The target is a YlxR family protein from Propionibacteriaceae.

Target sequence: MPTRTCVGCRVAAEQDELTRIVVSDGVFIVDAARRLPGRGAYVHPGCVAQAIRSRGVQRTLKVAAVPSDQLDELLRGLAAGSAV

Starting antibody Fv, numbered sequentially along each chain: VH: DVQLQESGPSLVKPSQTLSLTCSVTGDSVTSGHWSWIRKFPGNRLEYMGYVMKSGRTIYNPSLKSRISITRDTSKNQYYLDLNSVTTEDTATYYCANNSLDYWGQGTLVTVSA VL: DIVLTQSPATLSVTPGNSVSLSCRASQSVYLNLHWYQQKSHESPRLLIKYSSIRDSGIPSRFRGRGRGTRFRLSINSVETEDFGMYFCQQDFGMLLTFGGGTKLEIK

Backbone model:
């Protein structure tokens, strides 16, 4: 079974438990269907706030030097959805 | 190309369990995520839940105490069980892949005394 | 649950004219908003994925736009084959949800 490390809590989990975020042609995408190629950042729904604080998505996708309103919107949306 | 086909009873009595089968061809039931959706009279769609590649499930909270989605890898099928049905569960039931770009034909299930 | 509200509920149009359908999300779904067409006695058909990307084989008269909480589907020069139900759907959260639908009918 393929596993990935959550960029929030840094614990390995099965891919199916994690949200996948990719960047394609400068656009961040939440790859729910897991059909998009390329490097992904993976995060538990409950660990998004921690991933925001640690900048784990930016480091994993190698975009850490450039602020992105897109990524901020994406991550805040994921955090709000998982607060339940 | 992936093809999905629903099968099961068209009439179920209140309080019984509605059980449907989705037969999958062109892909393995263990290689993707597989969904159940229903369409009520009046054209409202409700996403019921899905079974993941790992075998884990996510259910609509409105159905959580009544719904079960399972699969049989040897038959390449997955299943919907909805317990304790009422007339409000009358709907056309669809199976689909998780990206919802391949859908079954749909099967109307009427819940009536 | 992320609630998707579609408007109008019904849209009457003469073939050849253009229309625009709205979908509003109760919270941000970012780009994870998809559009489906369903004709009578048929299964839903994927039109637009990720807000603006047409699925394979979808005519260019169908165009999607939007991000966050507000999305639109435009149909330029409606053809007789376009009448039917249109649904938006989100997969941003772990639980997928659909909008209530817009019926596109002949005027």
């Amino acid at each position: 079974m393929p596993t990935r490390t959550c960029v929030g809590c840094r614990v390995a989990a099965e891919q199916d438990e994690l949200t996948r975020i990719v960047v394609s042609d400068g656009v961040f995408i939440v790859d729910a269907a897991r059909r998009l190629p390329g490097r992904g950042a993976y995060v538990h729904p409950g660990c998004v706030a921690q991933a925001i604080r640690s900048r784990g998505v930016q480091r994993t996708l190698k975009v850490a030097a450039v602020p992105s309103d897109q990524l901020d919107e994406l991550l805040r949306g994921l955090a709000a959805g998982s607060a339940v | 190309d992936v093809q999905l086909q629903e099968s099961g009873p068209s009439l179920v009595k209140p309080s019984q369990t509605l059980s449907l089968t989705c037969s999958v061809t062109g892909d393995s039931v263990t290689s993707g995520h597989w969904s159940w959706i229903r369409k009520f009279p009046g054209n409202r769609l409700e996403y019921m839940g899905y079974v993941m590649k790992s075998g884990r499930t996510i259910y609509n909270p409105s159905l959580k105490s009544r719904i079960s989605i399972t699969r049989d890898t040897s038959k390449n099928q997955y299943y919907l069980d909805l317990n304790s049905v009422t007339t409000e569960d009358t709907a056309t039931y669809y199976c689909a892949n998780n990206s919802l770009d391949y859908w079954g034909q749909g099967t109307l299930v009427t819940v009536s005394a | 649950d992320i609630v998707l509200t579609q408007s109008p509920a019904t849209l009457s149009v003469t073939p050849g004219n253009s229309v625009s359908l709205s979908c509003r999300a109760s919270q941000s779904v970012y780009l994870n908003l998809h559009w489906y067409q369903q004709k009578s006695h048929e299964s839903p058909r994927l039109l637009i994925k990720y807000s603006s990307i047409r699925d394979s084989g979808i005519p260019s008269r169908f165009r999607g736009r939007g991000r966050g909480t507000r999305f639109r589907l435009s149909i330029n020069s409606v053809e007789t084959e376009d009448f039917g139900m249109y649904f938006c759907q989100q997969d941003f959260g772990m639980l997928l949800t659909f909008g209530g639908g817009t019926k596109l009918e002949i005027k």

Every structure and binding effect described here is a computed prediction, not a measurement.

The first candidate combines heavy-chain S to G at position 99 with light-chain S to Y at position 28 and D to G at position 91. It is predicted to bind far more weakly than the starting design, which remains the current lead. Originally, S99 in CDR-H3 hydrogen-bonds to target R35, S28 in CDR-L1 grazes target E73, and D91 in CDR-L3 rests against target A32. The mutant cannot be placed reliably, and no one mutation can be blamed.

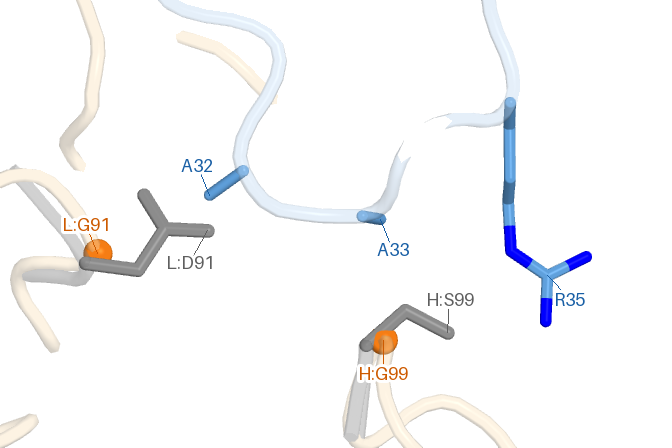
Heavy-chain S99G and light-chain D91G are overlaid on the earlier pose, with old side chains gray, new ones orange, and target A32, A33 and R35 blue. In every panel, a dashed line is a polar contact in that particular model; the discussion ignores those that don't recur across predictions.

Next come heavy-chain R to Y at position 56 and S to E at position 99, with light-chain Y to F at position 50. Together they are predicted to impair binding severely. Tyrosine cannot reproduce the salt bridge from R56 in CDR-H2 to target E17, though phenylalanine could in principle cover target I29 as Y50 in CDR-L2 does. The new contacts are uncertain.

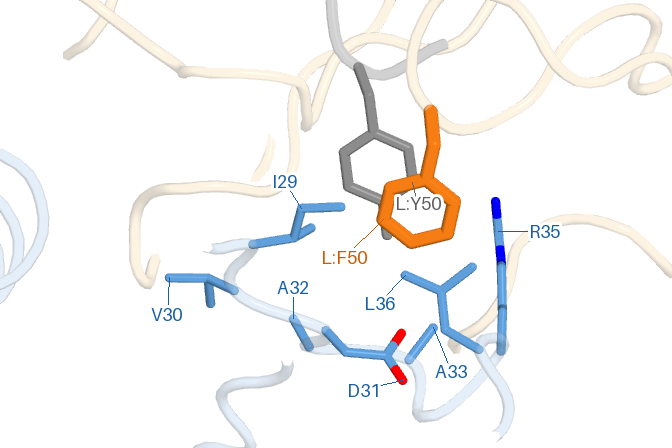
Light-chain Y50F is shown with target I29, V30 and L36.

On its own, heavy-chain S to E at position 99 is predicted to impair binding. An acid might seem a natural partner for target R35, but no dependable arrangement emerges to replace serine's hydrogen bond. Glutamate may simply fit poorly here.

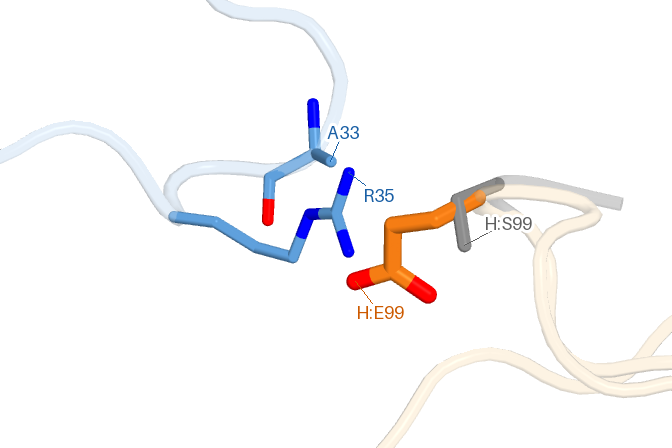
Heavy-chain S99E appears beside target A33 and R35.

With light-chain N to I at position 32, in CDR-L1, the antibody is predicted to bind much more weakly. Asparagine hydrogen-bonds to the backbone of target V30. Isoleucine's side chain cannot, and probably leaves that backbone group unsatisfied.

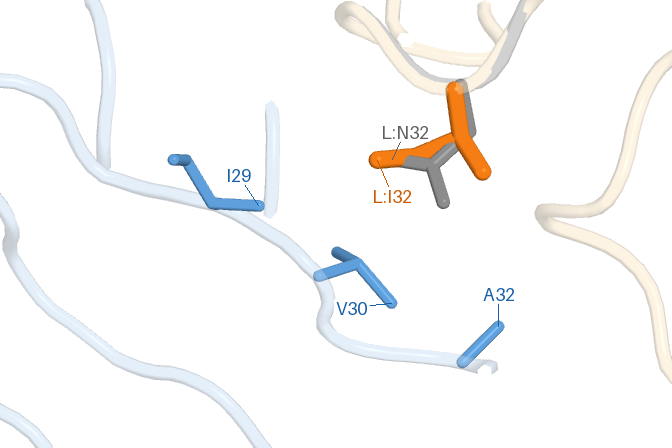
Light-chain N32I is overlaid on the earlier pose near target I29, V30 and A32.

Heavy-chain S to D at position 99 is predicted to impair binding sharply. The shorter acid also yields no trustworthy pairing with target R35, suggesting that opposite charge is not enough at this spot.

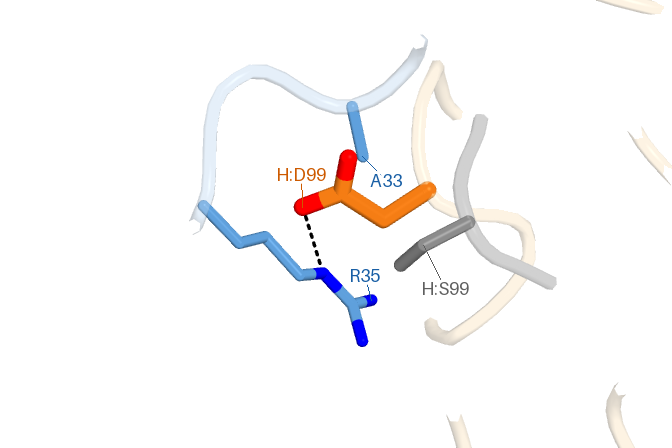
Heavy-chain S99D is drawn with target A33 and R35.

Another candidate joins heavy-chain R to V at position 56 to light-chain D to H at position 91 and F to S at position 92. It is predicted to bind far more weakly. Valine gives up the charge that pairs with target E17, and histidine adds bulk beside target A32. Serine has little to offer target V30, L74, G77 and L78, the nonpolar patch under F92 of CDR-L3. Any of these could contribute.

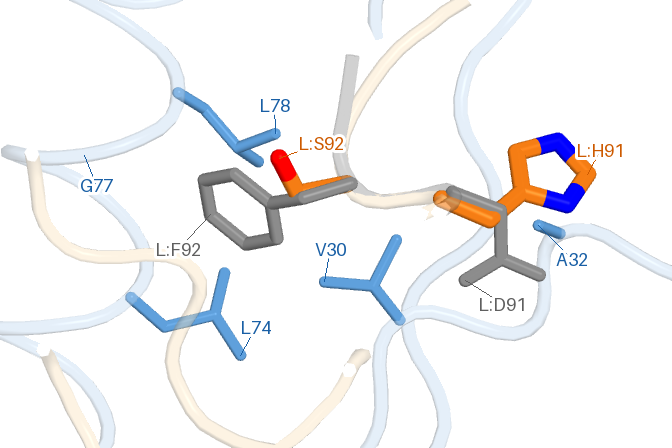
Light-chain F92S and D91H are overlaid on the earlier pose with target V30, A32, L74 and L78.

Changing heavy-chain S to F at position 99 is predicted to impair binding greatly. The ring cannot make serine's hydrogen bond to target R35. Taken with the two acids, this suggests a site suited to a small, neutral side chain.

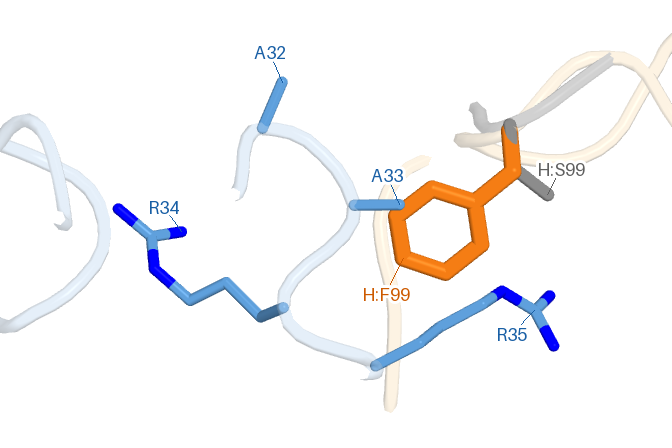
Heavy-chain S99F is overlaid on the earlier pose beside target A32 through R35.

Light-chain Y to N at position 50 gives a candidate predicted to bind much more weakly. Tyrosine lies against target I29, and a small polar amide is presumably poor cover for that hydrophobic strand residue.

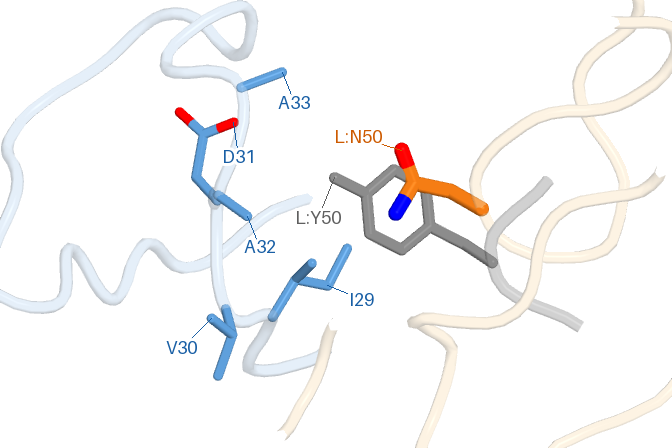
Light-chain Y50N is shown with target I29 through A33.

In CDR-H2, heavy-chain M to F at position 52 is predicted to impair binding. Flexible methionine fits against target D16, where a rigid ring may not, although the mutant's placement is too uncertain to tell. The starting design is still the current lead.

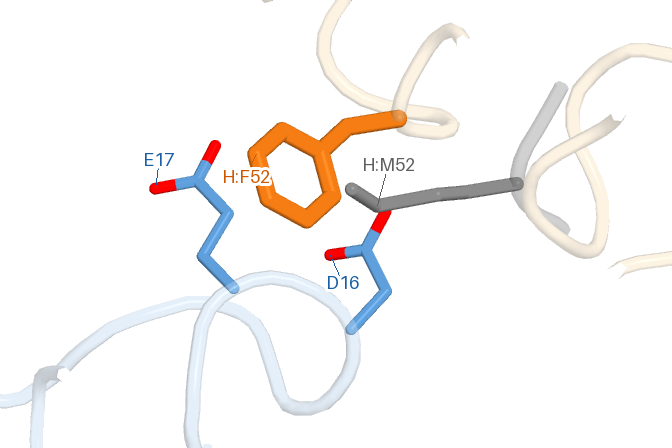
Heavy-chain M52F appears with target D16 and E17.

In CDR-L2, light-chain I to R at position 53 is predicted to improve binding. Isoleucine has no lasting contact, whereas arginine hydrogen-bonds to both the side chain and backbone of target S24. Its length and polar tip seem to reach a previously unused edge of the site. Elsewhere, heavy-chain R56 gains a salt bridge to target E14. This candidate becomes the current lead.

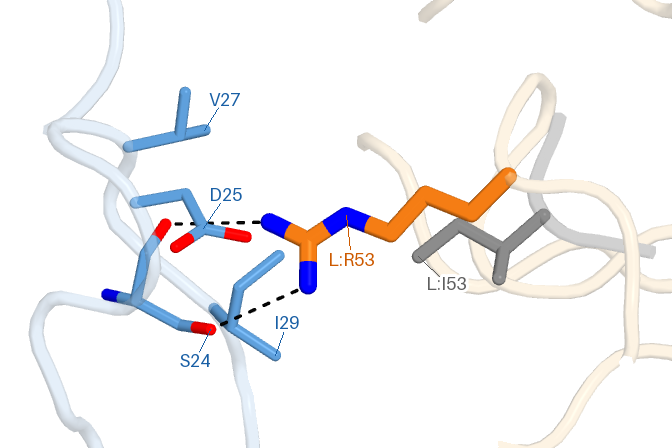
Light-chain I53R is drawn with target S24, D25, V27 and I29.

Light-chain M to Q at position 94, in CDR-L3, leaves predicted binding about the same. Methionine has no consistent partner and glutamine only brushes target P45, so little seems at stake. The mutation is not kept.

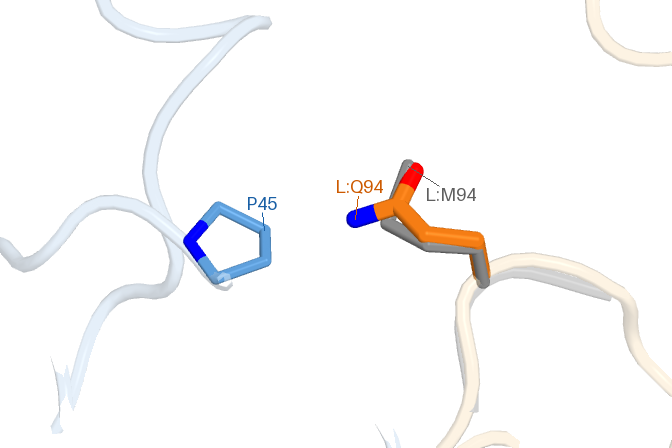
Light-chain M94Q is shown near target P45.

The next candidate carries heavy-chain H to Q at position 33, with light-chain Y to F at position 30 and Y to L at position 50. It is predicted to bind more tightly and becomes the current lead. In CDR-H1, Q33 settles against target D16, which histidine only skimmed. In CDR-L1, F30 stays against target E73 and L74 but loses tyrosine's contacts with target Q70 and F28, including a backbone hydrogen bond to the latter. L50 covers target I29 and L36 as tyrosine did, suggesting that nonpolar surface suffices without a ring.

Around these mutations, heavy-chain K53 and S99 and light-chain L31 gain packing against target D16, A33 and I29, respectively. Heavy-chain S54 loses a hydrogen bond to target D16, heavy-chain R56 its bridge to target E14, and light-chain R53 its bond to the backbone of target S24. Better packing may outweigh these losses, but no single mutation can take the credit.

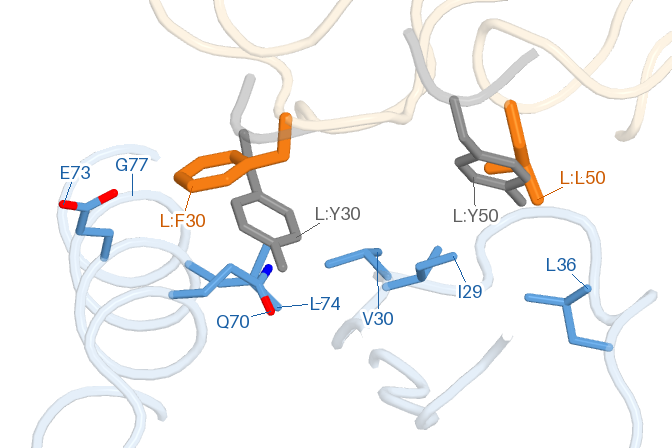
Light-chain Y30F and Y50L appear with target I29, L36, Q70, E73 and L74.

Heavy-chain S to Y at position 99, together with light-chain L to T at position 31 and F to S at position 92, is predicted to impair binding severely. No reliable complex results. Tyrosine may crowd target A33, threonine offers target I29 less nonpolar surface, and serine again removes the ring from the patch around target L74. Their shares cannot be separated.

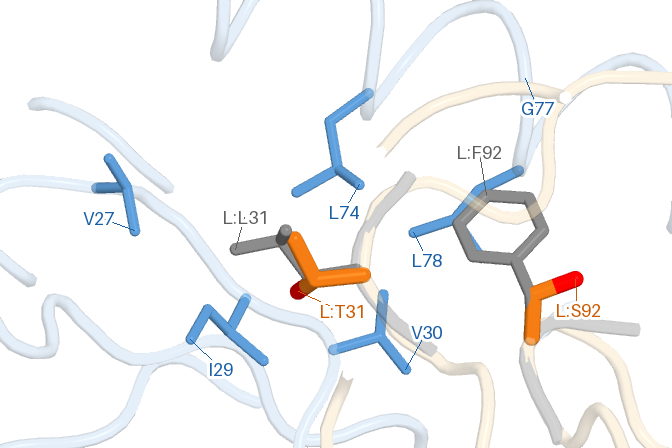
Light-chain F92S and L31T are overlaid on the earlier pose with target I29, V30, L74 and L78.

With heavy-chain R to K at position 56, predicted binding is essentially unchanged. Lysine preserves the salt bridge to target E17 and also lies against it, so positive charge appears to be what counts. The current lead keeps arginine.

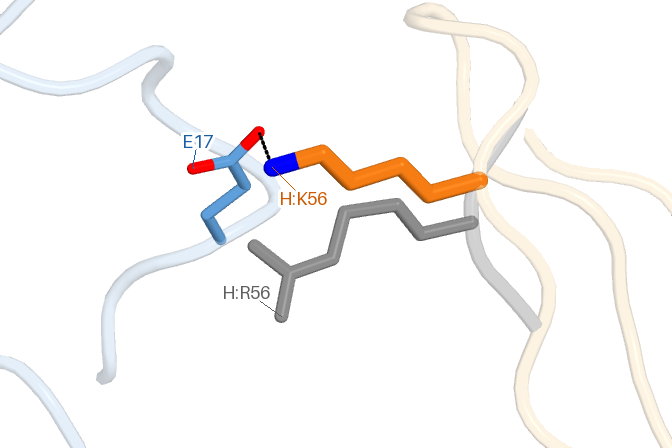
Heavy-chain R56K is drawn beside target E17.

Light-chain F to N at position 30 is predicted to make little difference. Asparagine still touches target L74 and trades packing against target E73 for a hydrogen bond to target Q70. Meanwhile, light-chain L31 and M94 meet target V27 and P45, respectively, and light-chain R67 forms a salt bridge with target E73. These exchanges apparently balance, and F30 stays.

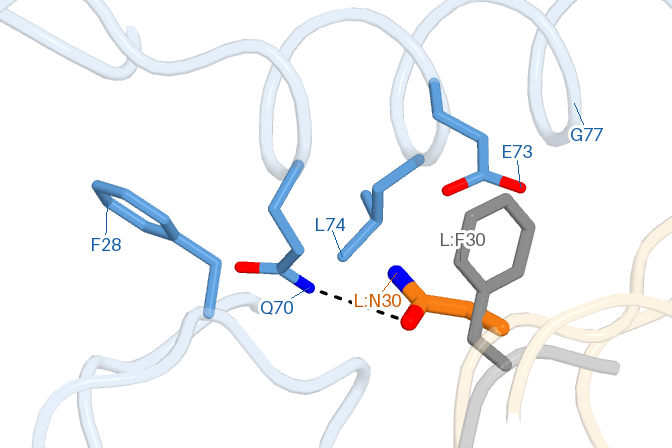
Light-chain F30N is shown with target Q70, E73 and L74.

Light-chain M to Q at position 94, now made on the current lead, is again predicted to leave binding much the same. Methionine only grazes target P45 and G81, and glutamine finds no steady partner. Methionine is retained.

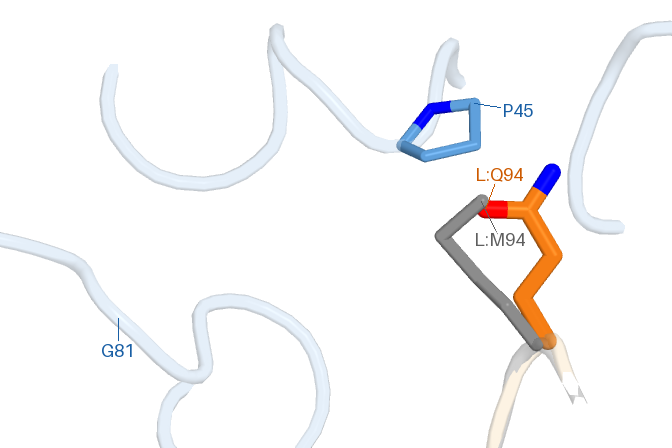
Light-chain M94Q appears with target P45 and G81.

The best design overall carries heavy-chain H to Q at position 33 and light-chain Y to F at position 30, Y to L at position 50 and I to R at position 53. Its interface is modelled with confidence, and it is predicted to bind far more tightly than the starting antibody.

Final sequence: VH: DVQLQESGPSLVKPSQTLSLTCSVTGDSVTSGQWSWIRKFPGNRLEYMGYVMKSGRTIYNPSLKSRISITRDTSKNQYYLDLNSVTTEDTATYYCANNSLDYWGQGTLVTVSA VL: DIVLTQSPATLSVTPGNSVSLSCRASQSVFLNLHWYQQKSHESPRLLIKLSSRRDSGIPSRFRGRGRGTRFRLSINSVETEDFGMYFCQQDFGMLLTFGGGTKLEIK

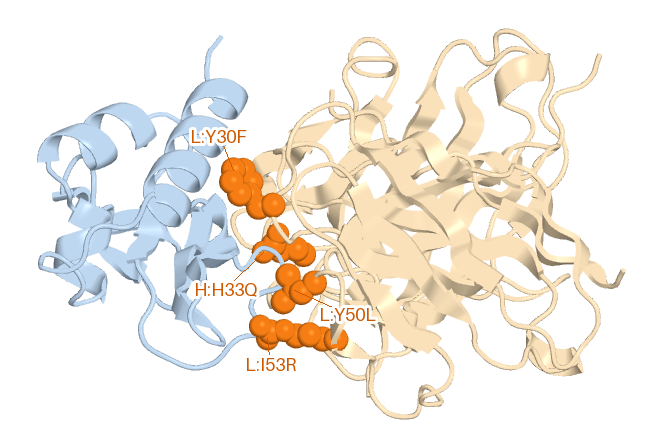
The whole final complex shows the target in pale blue and the antibody in pale orange, with mutated side chains as orange spheres.

For this target, the predictions favor nonpolar light-chain side chains over its strand and helix: F92 on target V30, L74, G77 and L78, L31 on target I29, and L50 on target I29 and L36. Among them, light-chain N32 supplies a hydrogen bond to the backbone of target V30. Around that core, they favor light-chain R53, which ends up bonded to target S24 and salt-bridged to target D25, and arginine or lysine at heavy-chain position 56 for target E17. Heavy-chain Q33, M52 and K53 gather around target D16, while heavy-chain D101 pairs with target R35.

Light-chain position 30 accepts phenylalanine or asparagine, and position 94 methionine or glutamine. The predictions argue against acidic or bulky replacements for heavy-chain S99, phenylalanine for heavy-chain M52, a hydrophobic replacement for light-chain N32, and a small polar residue at light-chain position 50. Shrinking light-chain F92 also looks risky, though that evidence comes only from combined mutations.